Engineer: This site sets exposed leucine, methionine and aromatic side chains among charged residues and loop backbone. A binder has to cover the greasy parts while leaving the polar groups with partners. The target is a PTS EIIB type-4 domain-containing protein from Erysipelothrix.

Its sequence: MISLLRIDERLIHGQVAYSWTNTYKSQALMVITLNQKNDLERMSLELACPRNLKCFIVTIQEAVDLLKKYESKSIFVVTDCAEVVLELLKNGINIPTVNVGGLYHKSGRTQVSKTVFIDDTMREVFRKISDFGTKLEIRATPSDSPINLIKSL

The starting minibinder: QEEEFFFERDSRRFFRRFRRIARRLLKVAKRGSNRNDRRMIIKVAEKLERQMDKGDNTSFLEEILRLV

Predicted structure:
Amino acid sequence: MISLLRIDERLIHGQVAYSWTNTYKSQALMVITLNQKNDLERMSLELACPRNLKCFIVTIQEAVDLLKKYESKSIFVVTDCAEVVLELLKNGINIPTVNVGGLYHKSGRTQVSKTVFIDDTMREVFRKISDFGTKLEIRATPSDSPINLIKSL
Amino acid sequence: QEEEFFFERDSRRFFRRFRRIARRLLKVAKRGSNRNDRRMIIKVAEKLERQMDKGDNTSFLEEILRLV
Repeated sequence: MISLLRIDERLIHGQVAYSWTNTYKSQALMVITLNQKNDLERMSLELACPRNLKCFIVTIQEAVDLLKKYESKSIFVVTDCAEVVLELLKNGINIPTVNVGGLYHKSGRTQVSKTVFIDDTMREVFRKISDFGTKLEIRATPSDSPINLIKSL
Repeated sequence: QEEEFFFERDSRRFFRRFRRIARRLLKVAKRGSNRNDRRMIIKVAEKLERQMDKGDNTSFLEEILRLV
């Protein structure tokens, strides 16, 4: 099962992955992206994974297969875009809560929090995710108080 | 099989990850590469060397630099 799903455009960086995976006592870390990572990108991500965790670096279909196979395991999931979450939900993956940790400034985005900038396309995706019953929270770190994303759209 | 996969000790899991990445990085470096790949190969090699125990390996980055 997914212990927490985090959206962060920087994927795995610094102490953030360590802090989150320890807080949720995760048995594995799974990075899910729309496009397959090349060998060098995969190596870099694997090296950023906490040493005590198995590391999966996969696309959506691979993630669906693995999450169903390892349903009894606590898996921390990180992705770089909200569409991945919506596709997982459409494939019947249970995701109770999504942490929106980092969506960075780009032209056409408006600021919702210190670390979260979204455009209208993302707003539509987040509403669809919420329609599945998934809770959406904004937290940059585990020590931050959660903000309800839907109330800030 | 799946149980061993998830219950490995930190040191054993790190050693397998390190060894697998080191071998694959050497293969990629030996194939020849463009300028962008060379920079990424060196960056990954630097990350690997920083994660090594000081007594385990003294020259992995030097071997990569010789190949690229």

Analyst: Every structure and binding outcome here is predicted, with nothing measured. Initially, the binder's first helix lies against target Phe56, Tyr70 and Lys73. Its second and third helices cover the target helix bearing Leu40, Met43 and Leu47, and reach the loop that follows.

Engineer: Call the best design so far the incumbent. Does editing it with Phe14Thr and Arg17Lys push affinity up or down?

Analyst: Neither direction, the prediction suggests, so the starting design stays. In the binder's second helix, Thr14 rests against target Arg51 as phenylalanine did. Binder Lys17 keeps arginine's hydrogen bond to the backbone of target Glu46 but loses those to Cys49 and Leu53, apparently at little net cost.

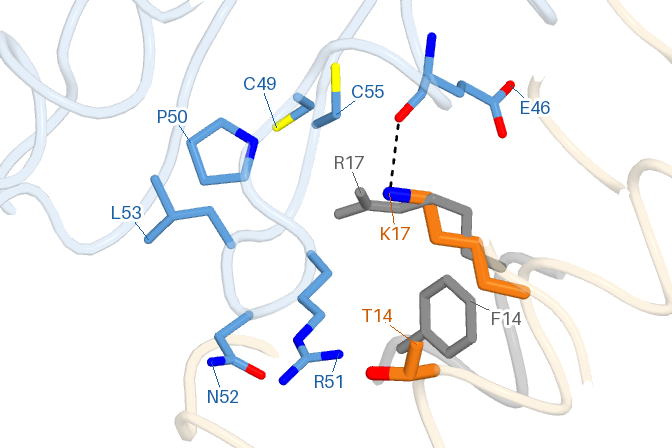
Arg17Lys and Phe14Thr near target Glu46, Cys49, Arg51 and Leu53, with old side chains gray, new ones orange and target residues blue. These views use one predicted model apiece and draw its polar contacts as dashes; the text goes by what most predictions agree on, which may be fewer bonds.

Engineer: Would Arg9Tyr with Val44Ile be a step backward?

Analyst: No, a predicted step forward, and both are kept. In the binder's loop, Tyr9 meets target Asn52, where arginine had no steady contact. In the third helix, Ile44 retains valine's contact with target Met43 and also reaches Leu40. Binder Phe7 gains contacts with target Ala28, Tyr70 and Lys73, while binder Phe5 disengages. Either edit could help by burying more surface.

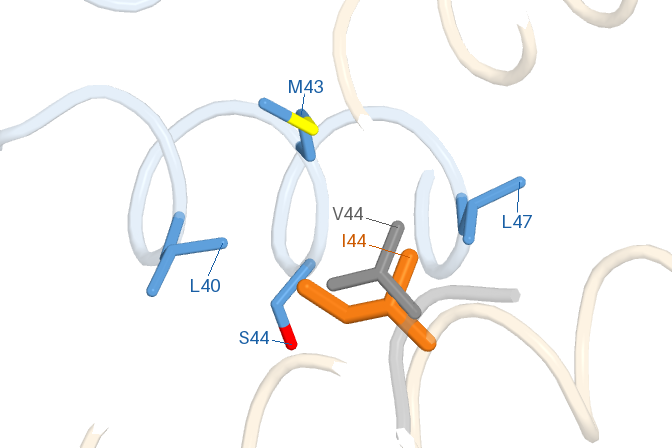
Val44Ile beside target Leu40, Met43, Ser44 and Leu47.

Engineer: How does the variant with Phe7Trp and Lys47Trp fare against the incumbent?

Analyst: It is predicted to fare far worse. Binder Phe7 nestles among target Gln27, Ala28, Phe56, Tyr70 and Lys73, whereas tryptophan reaches only Lys73. Binder Trp47 touches target Leu47 as lysine did. A poor fit for the larger ring at position 7 is plausible, though the edits are not separated.

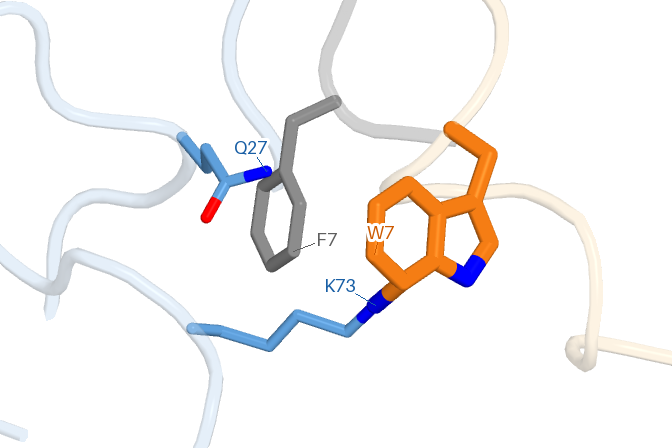
Phe7Trp near target Gln27 and Lys73, with the old binder laid onto the new pose.

Engineer: What happens to binding if we go with Phe14Asn and Asp37Phe?

Analyst: It is expected to get much weaker. In the incumbent, binder Phe14 lies against target Arg51, and binder Asp37 against target Leu40. The variant cannot be placed reliably, so there are no new contacts to explain the loss.

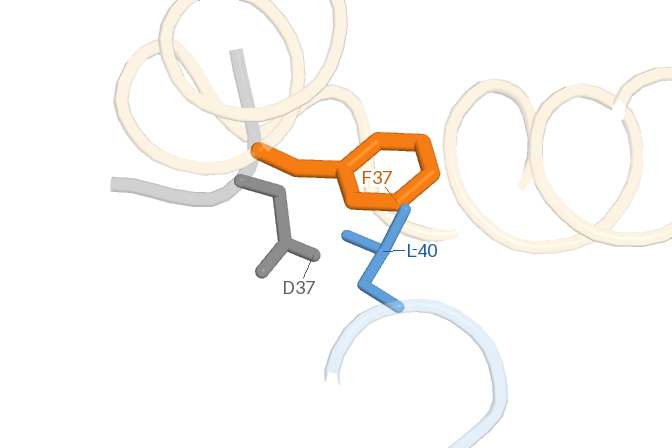
Asp37Phe beside target Leu40, with the variant laid onto the earlier pose.

Engineer: Comment on whether Asp37Glu with Gln51Leu favours or disfavours binding.

Analyst: It does neither in the prediction, and the incumbent stands. Both edits are in the third helix. Glutamate preserves the charge and the contact with target Leu40, while leucine, like glutamine, only grazes target Leu47 and Arg51. Binder Phe7 loses some packing without an evident penalty.

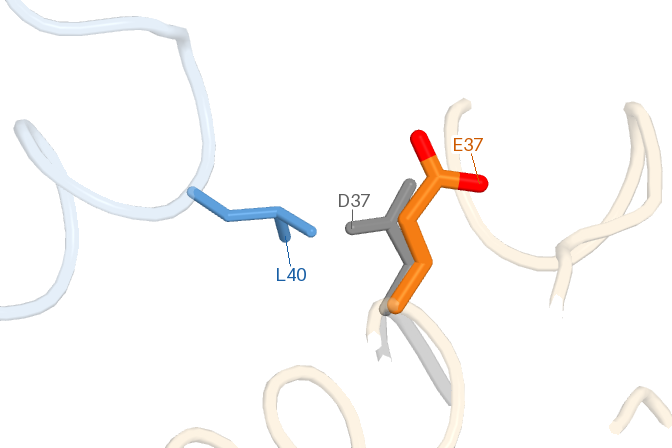
Asp37Glu beside target Leu40.

Engineer: If Phe5Lys and Phe14Val were adopted, would they be worth keeping?

Analyst: Yes, predicted binding improves, making this the incumbent. Binder position 5 has no steady target contact before or after, so lysine may suit its surroundings better than a greasy ring. Binder Val14 still touches target Arg51, now joined by binder Phe18, although binder Arg17 loses its hydrogen bond to target Glu46. Neither edit can be credited alone.

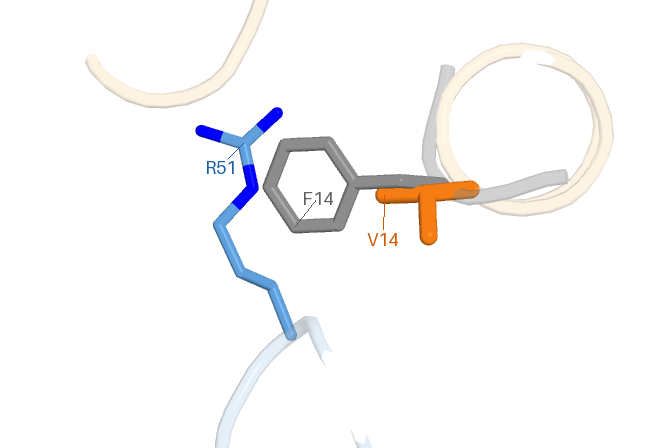
Phe14Val beside target Arg51.

Engineer: In your opinion, do Leu25Gln and Leu48Val push affinity up or down?

Analyst: Sharply down, as computed, and no dependable pose emerges. Binder Leu25 covers target Met43 in the incumbent, and binder Leu48 covers target Leu47. Making one polar and shortening the other probably undermines this hydrophobic face, or the packing between the binder's own helices.

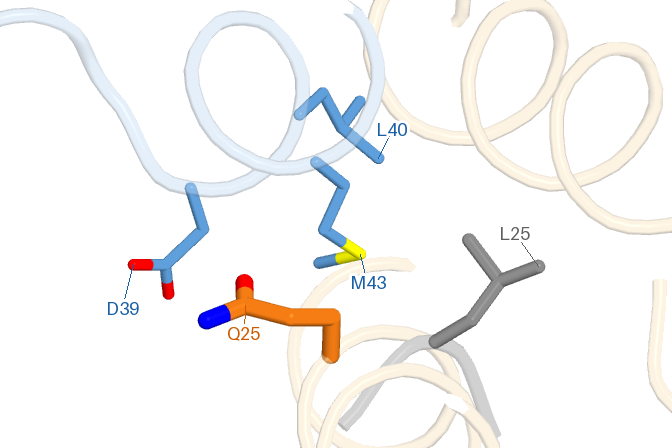
Leu25Gln near target Asp39, Leu40 and Met43, with the variant laid onto the earlier pose.

Engineer: Would Phe18Met, Ile21His, Arg24Ala and Lys47Ile together be a step backward?

Analyst: Yes, modelled binding worsens. Binder Met18 keeps target Arg51 but lets go of Leu47. Binder His21 also loses target Leu47, though it hydrogen-bonds to Glu46. Binder Ala24 gives up arginine's salt bridge to target Glu46, and binder Arg20 loses its bridge too. Binder Ile47 still touches target Leu47. Lost charge pairing and thinner packing may both contribute.

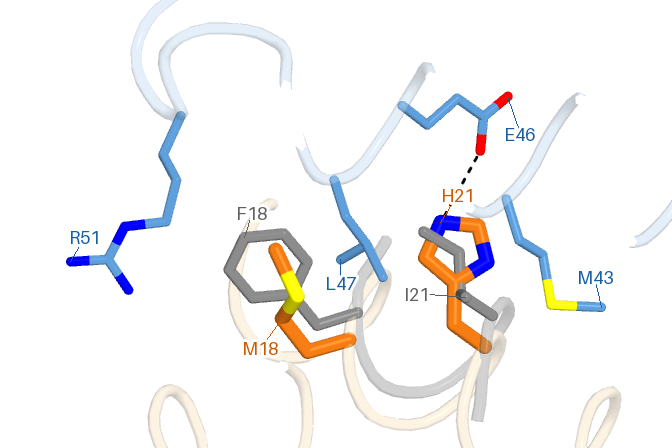
Ile21His and Phe18Met near target Met43, Glu46, Leu47 and Arg51.

Engineer: How does the variant with Glu8Asn, Phe15Arg, Arg17Lys and Phe18Leu fare?

Analyst: It fares better in the prediction, and all four carry forward. Binder Asn8 newly brushes target Asn52, while binder Tyr9 gains a backbone-to-backbone hydrogen bond with that residue and packing against target Lys54. Binder Lys17 bonds to the backbone of target Arg51, where arginine bonded to Leu53. Binder Leu18 makes less contact than phenylalanine, and position 15 remains off the interface. A better-seated loop may explain the gain.

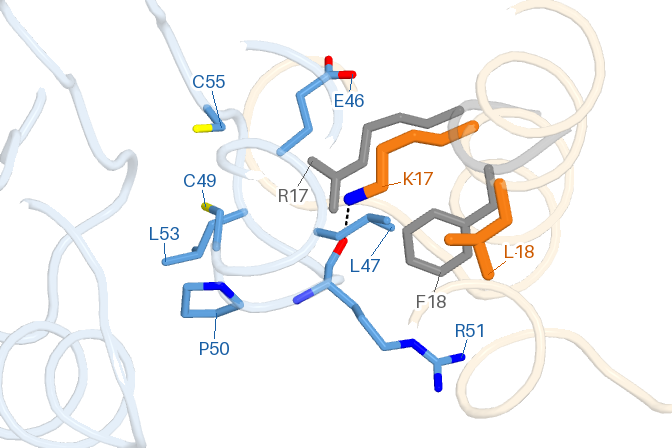
Arg17Lys and Phe18Leu near target Leu47, Arg51 and Leu53.

Engineer: What happens with Phe6Tyr, Phe7Tyr, Arg35Glu and Gln51Ile?

Analyst: Predicted binding gets much weaker, and the pose shifts. The incumbent's Phe6 covers target Lys54 and Phe56. Its Phe7 sits among target Ala28, Phe56, Tyr70 and Lys73 and pairs backbones with Lys54. The tyrosines lose all of that. Binder Ile51 trades a hydrogen bond to target Leu47 for packing against Arg51, while binder position 35 has no steady contact either way.

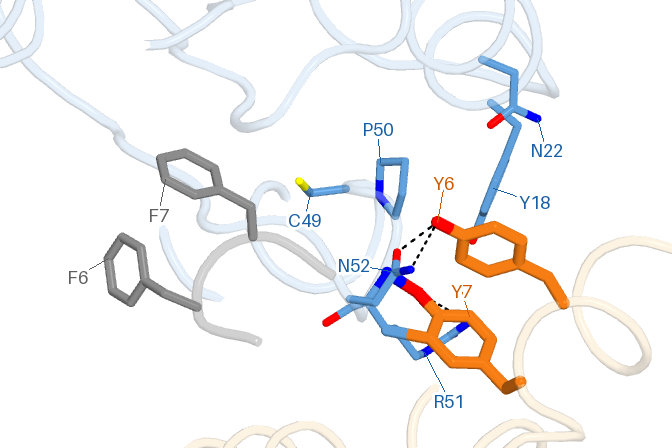
Phe7Tyr and Phe6Tyr near target Tyr18, Asn22, Arg51 and Asn52, with the old binder laid onto the new pose.

Engineer: Does the pair Phe6Tyr and Phe7Tyr, by itself, favour or disfavour binding?

Analyst: It strongly disfavours predicted binding, so this pair suffices for a large loss. Neither tyrosine holds a steady target contact, and binder Tyr9 and Lys17 lose their hydrogen bonds to the target loop. Tyrosine adds only a hydroxyl, but that group needs room and a polar partner, which this patch may not offer.

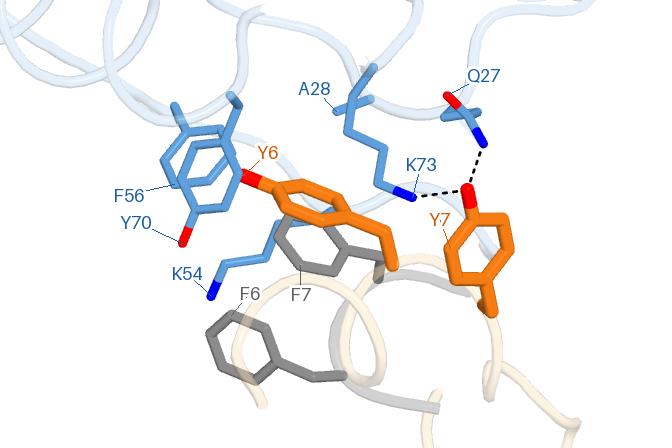
Phe7Tyr and Phe6Tyr with target Ala28, Lys54, Phe56 and Tyr70, the old binder laid onto the new pose.

Engineer: Would Phe7Tyr and Gln51Leu be worth keeping?

Analyst: No, computed binding declines. Binder Tyr7 leaves the aromatic patch and merely brushes target Asn52. Binder Leu51 leans on target Arg51 in place of glutamine's hydrogen bond to Leu47. Binder Phe6 moves onto target Gln27, Ala28 and Lys73, perhaps standing in for its neighbour, which could explain why the loss is milder than with both rings changed.

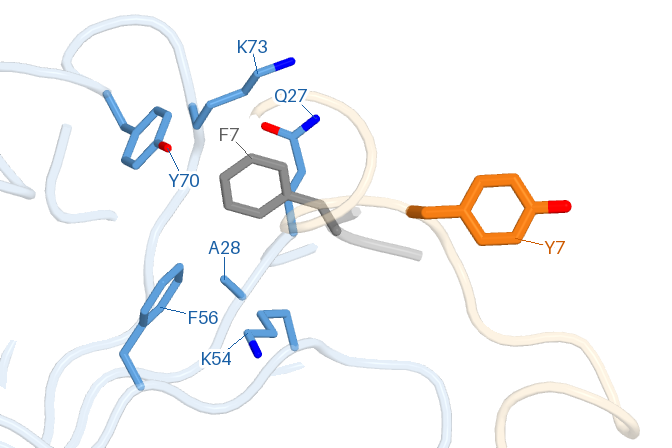
Phe7Tyr with target Gln27, Ala28, Phe56, Tyr70 and Lys73.

Engineer: Do Glu4Ile and Asn8His move affinity up or down?

Analyst: Neither way, it seems from the prediction, so the incumbent stays. Binder Ile4 drops glutamate's faint contact with target Lys73. Binder His8 rests against target Leu53, where asparagine skimmed Asn52. These look like minor exchanges at the rim of the interface.

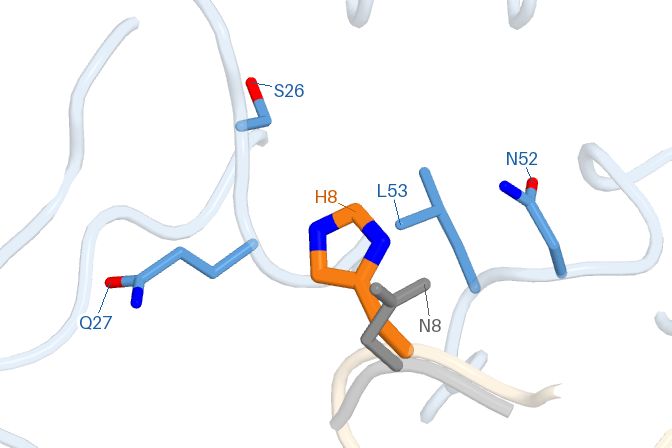
Asn8His near target Ser26, Gln27, Asn52 and Leu53.

Engineer: Would Glu3Arg with Ile44Ala set this binder back?

Analyst: Yes, binding is predicted to worsen. Binder Arg3 loses glutamate's contact with target Lys73, possibly through repulsion between positive charges. Binder Ile44 spans target Leu40, Met43 and Ser44, whereas alanine scarcely reaches Ser44 and Leu47, probably leaving hydrophobic surface poorly covered. Either could account for the decline.

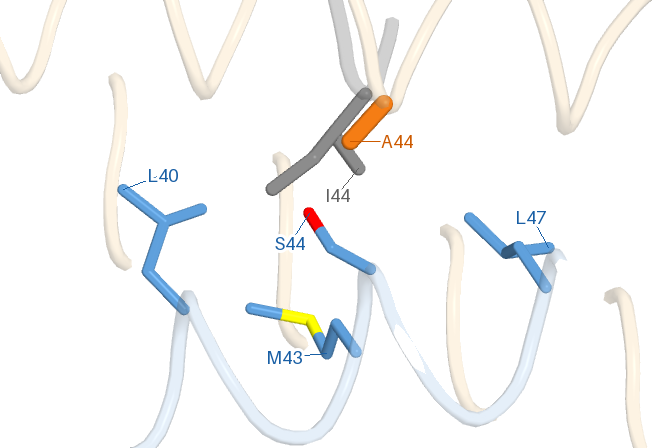
Ile44Ala beside target Leu40, Met43, Ser44 and Leu47.

Engineer: How does the Tyr9Asp and Ile44Trp variant compare with the incumbent?

Analyst: It is expected to fare far worse, and has no trustworthy placement. Aspartate removes the binder ring that lies along target Asn52 and Lys54. Tryptophan may be too bulky for isoleucine's place against target Leu40 and Met43. Both explanations are inferences from the incumbent's contacts.

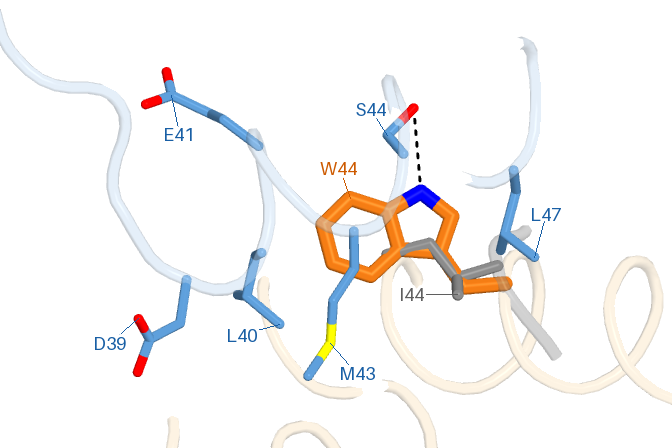
Ile44Trp near target Leu40, Met43, Ser44 and Leu47.

Engineer: What becomes of binding with Phe6His and Arg20Leu?

Analyst: It gets much weaker in the prediction. The smaller, more polar histidine loses phenylalanine's hold on target Lys54 and Phe56, and leucine cannot replace arginine's salt bridge to target Glu46. Binder Tyr9 and Lys17 also lose their hydrogen bonds to the target loop. Each edit's share is unresolved.

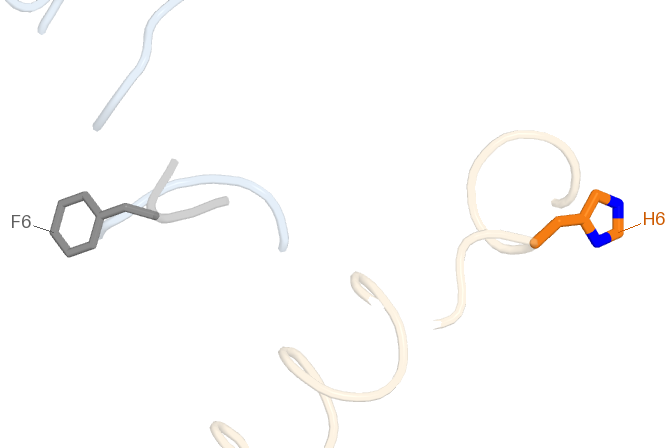
Phe6His, with the old binder laid onto the new pose and no target residue close enough to draw.

Engineer: Comment on whether Phe7Ala with Ile44Phe favours or disfavours binding.

Analyst: It heavily disfavours modelled binding, leaving the pose uncertain. Alanine removes the ring that meets target Phe56 and Tyr70, while phenylalanine may crowd target Leu40 and Met43, where isoleucine fits. This agrees with the other losses involving these positions, without isolating either.

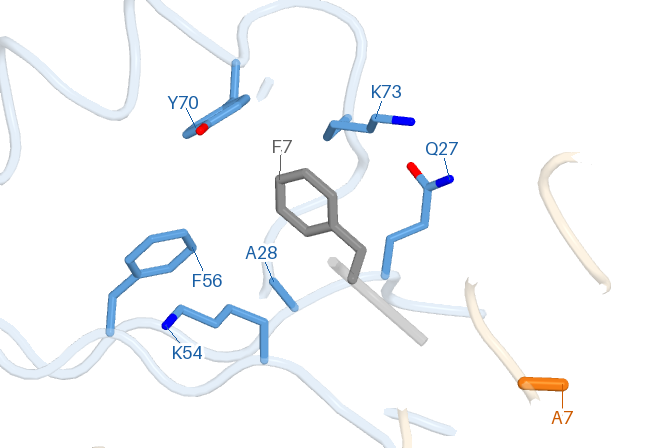
Phe7Ala near target Ala28, Phe56, Tyr70 and Lys73, with the variant laid onto the earlier pose.

Engineer: If Arg24Tyr and Leu25Asp were adopted, would they be worth keeping?

Analyst: No, predicted binding falls steeply, with no credible bound arrangement. The incumbent's Arg24 forms a salt bridge with target Asp39, and both edited positions touch target Met43. Removing the positive charge and putting an acid against methionine, near the target's own acid, is probably a poor match.

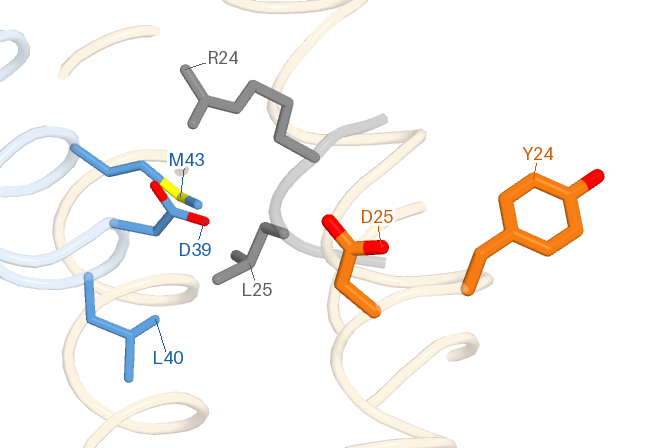
Arg24Tyr and Leu25Asp near target Asp39, Leu40 and Met43, with the variant laid onto the earlier pose.

Engineer: Which design is best overall?

Analyst: The one carrying Phe5Lys, Glu8Asn, Arg9Tyr, Phe14Val, Phe15Arg, Arg17Lys, Phe18Leu and Val44Ile. It is predicted to bind far better than the start, with a confidently modelled interface.

Its sequence: QEEEKFFNYDSRRVRRKLRRIARRLLKVAKRGSNRNDRRMIIKIAEKLERQMDKGDNTSFLEEILRLV

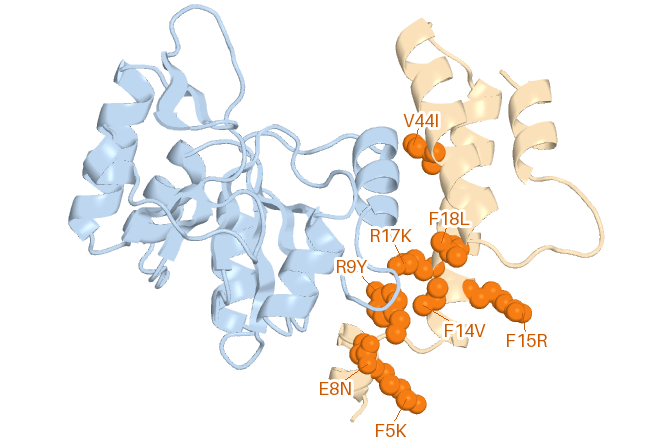
The whole final complex, with the target pale blue, the binder pale orange and side chains that differ from the start as orange spheres.

Engineer: What does this target want from a binder?

Analyst: The predictions favour phenylalanine at binder positions 6 and 7, against the patch around target Phe56. Beside it, they favour hydrogen bonds to the target's loop backbone, made by the backbones of binder Phe7 and Tyr9 and by binder Lys17.

Over target Leu40, Met43 and Leu47, they favour medium-sized aliphatic side chains: binder Ile21, Leu25, Ile44 and Leu48. At the edge, binder Arg20 and Arg24 pair with target Glu46 and Asp39. Binder positions 5, 14, 15 and 18 need no aromatic ring.

Because the edits come in groups, rules for single positions remain inferences. Still, the predictions argue against replacing Phe6 or Phe7 even with other aromatics, making position 25 polar, putting a tiny or bulky residue at 44, or removing the arginines that meet the target's acids.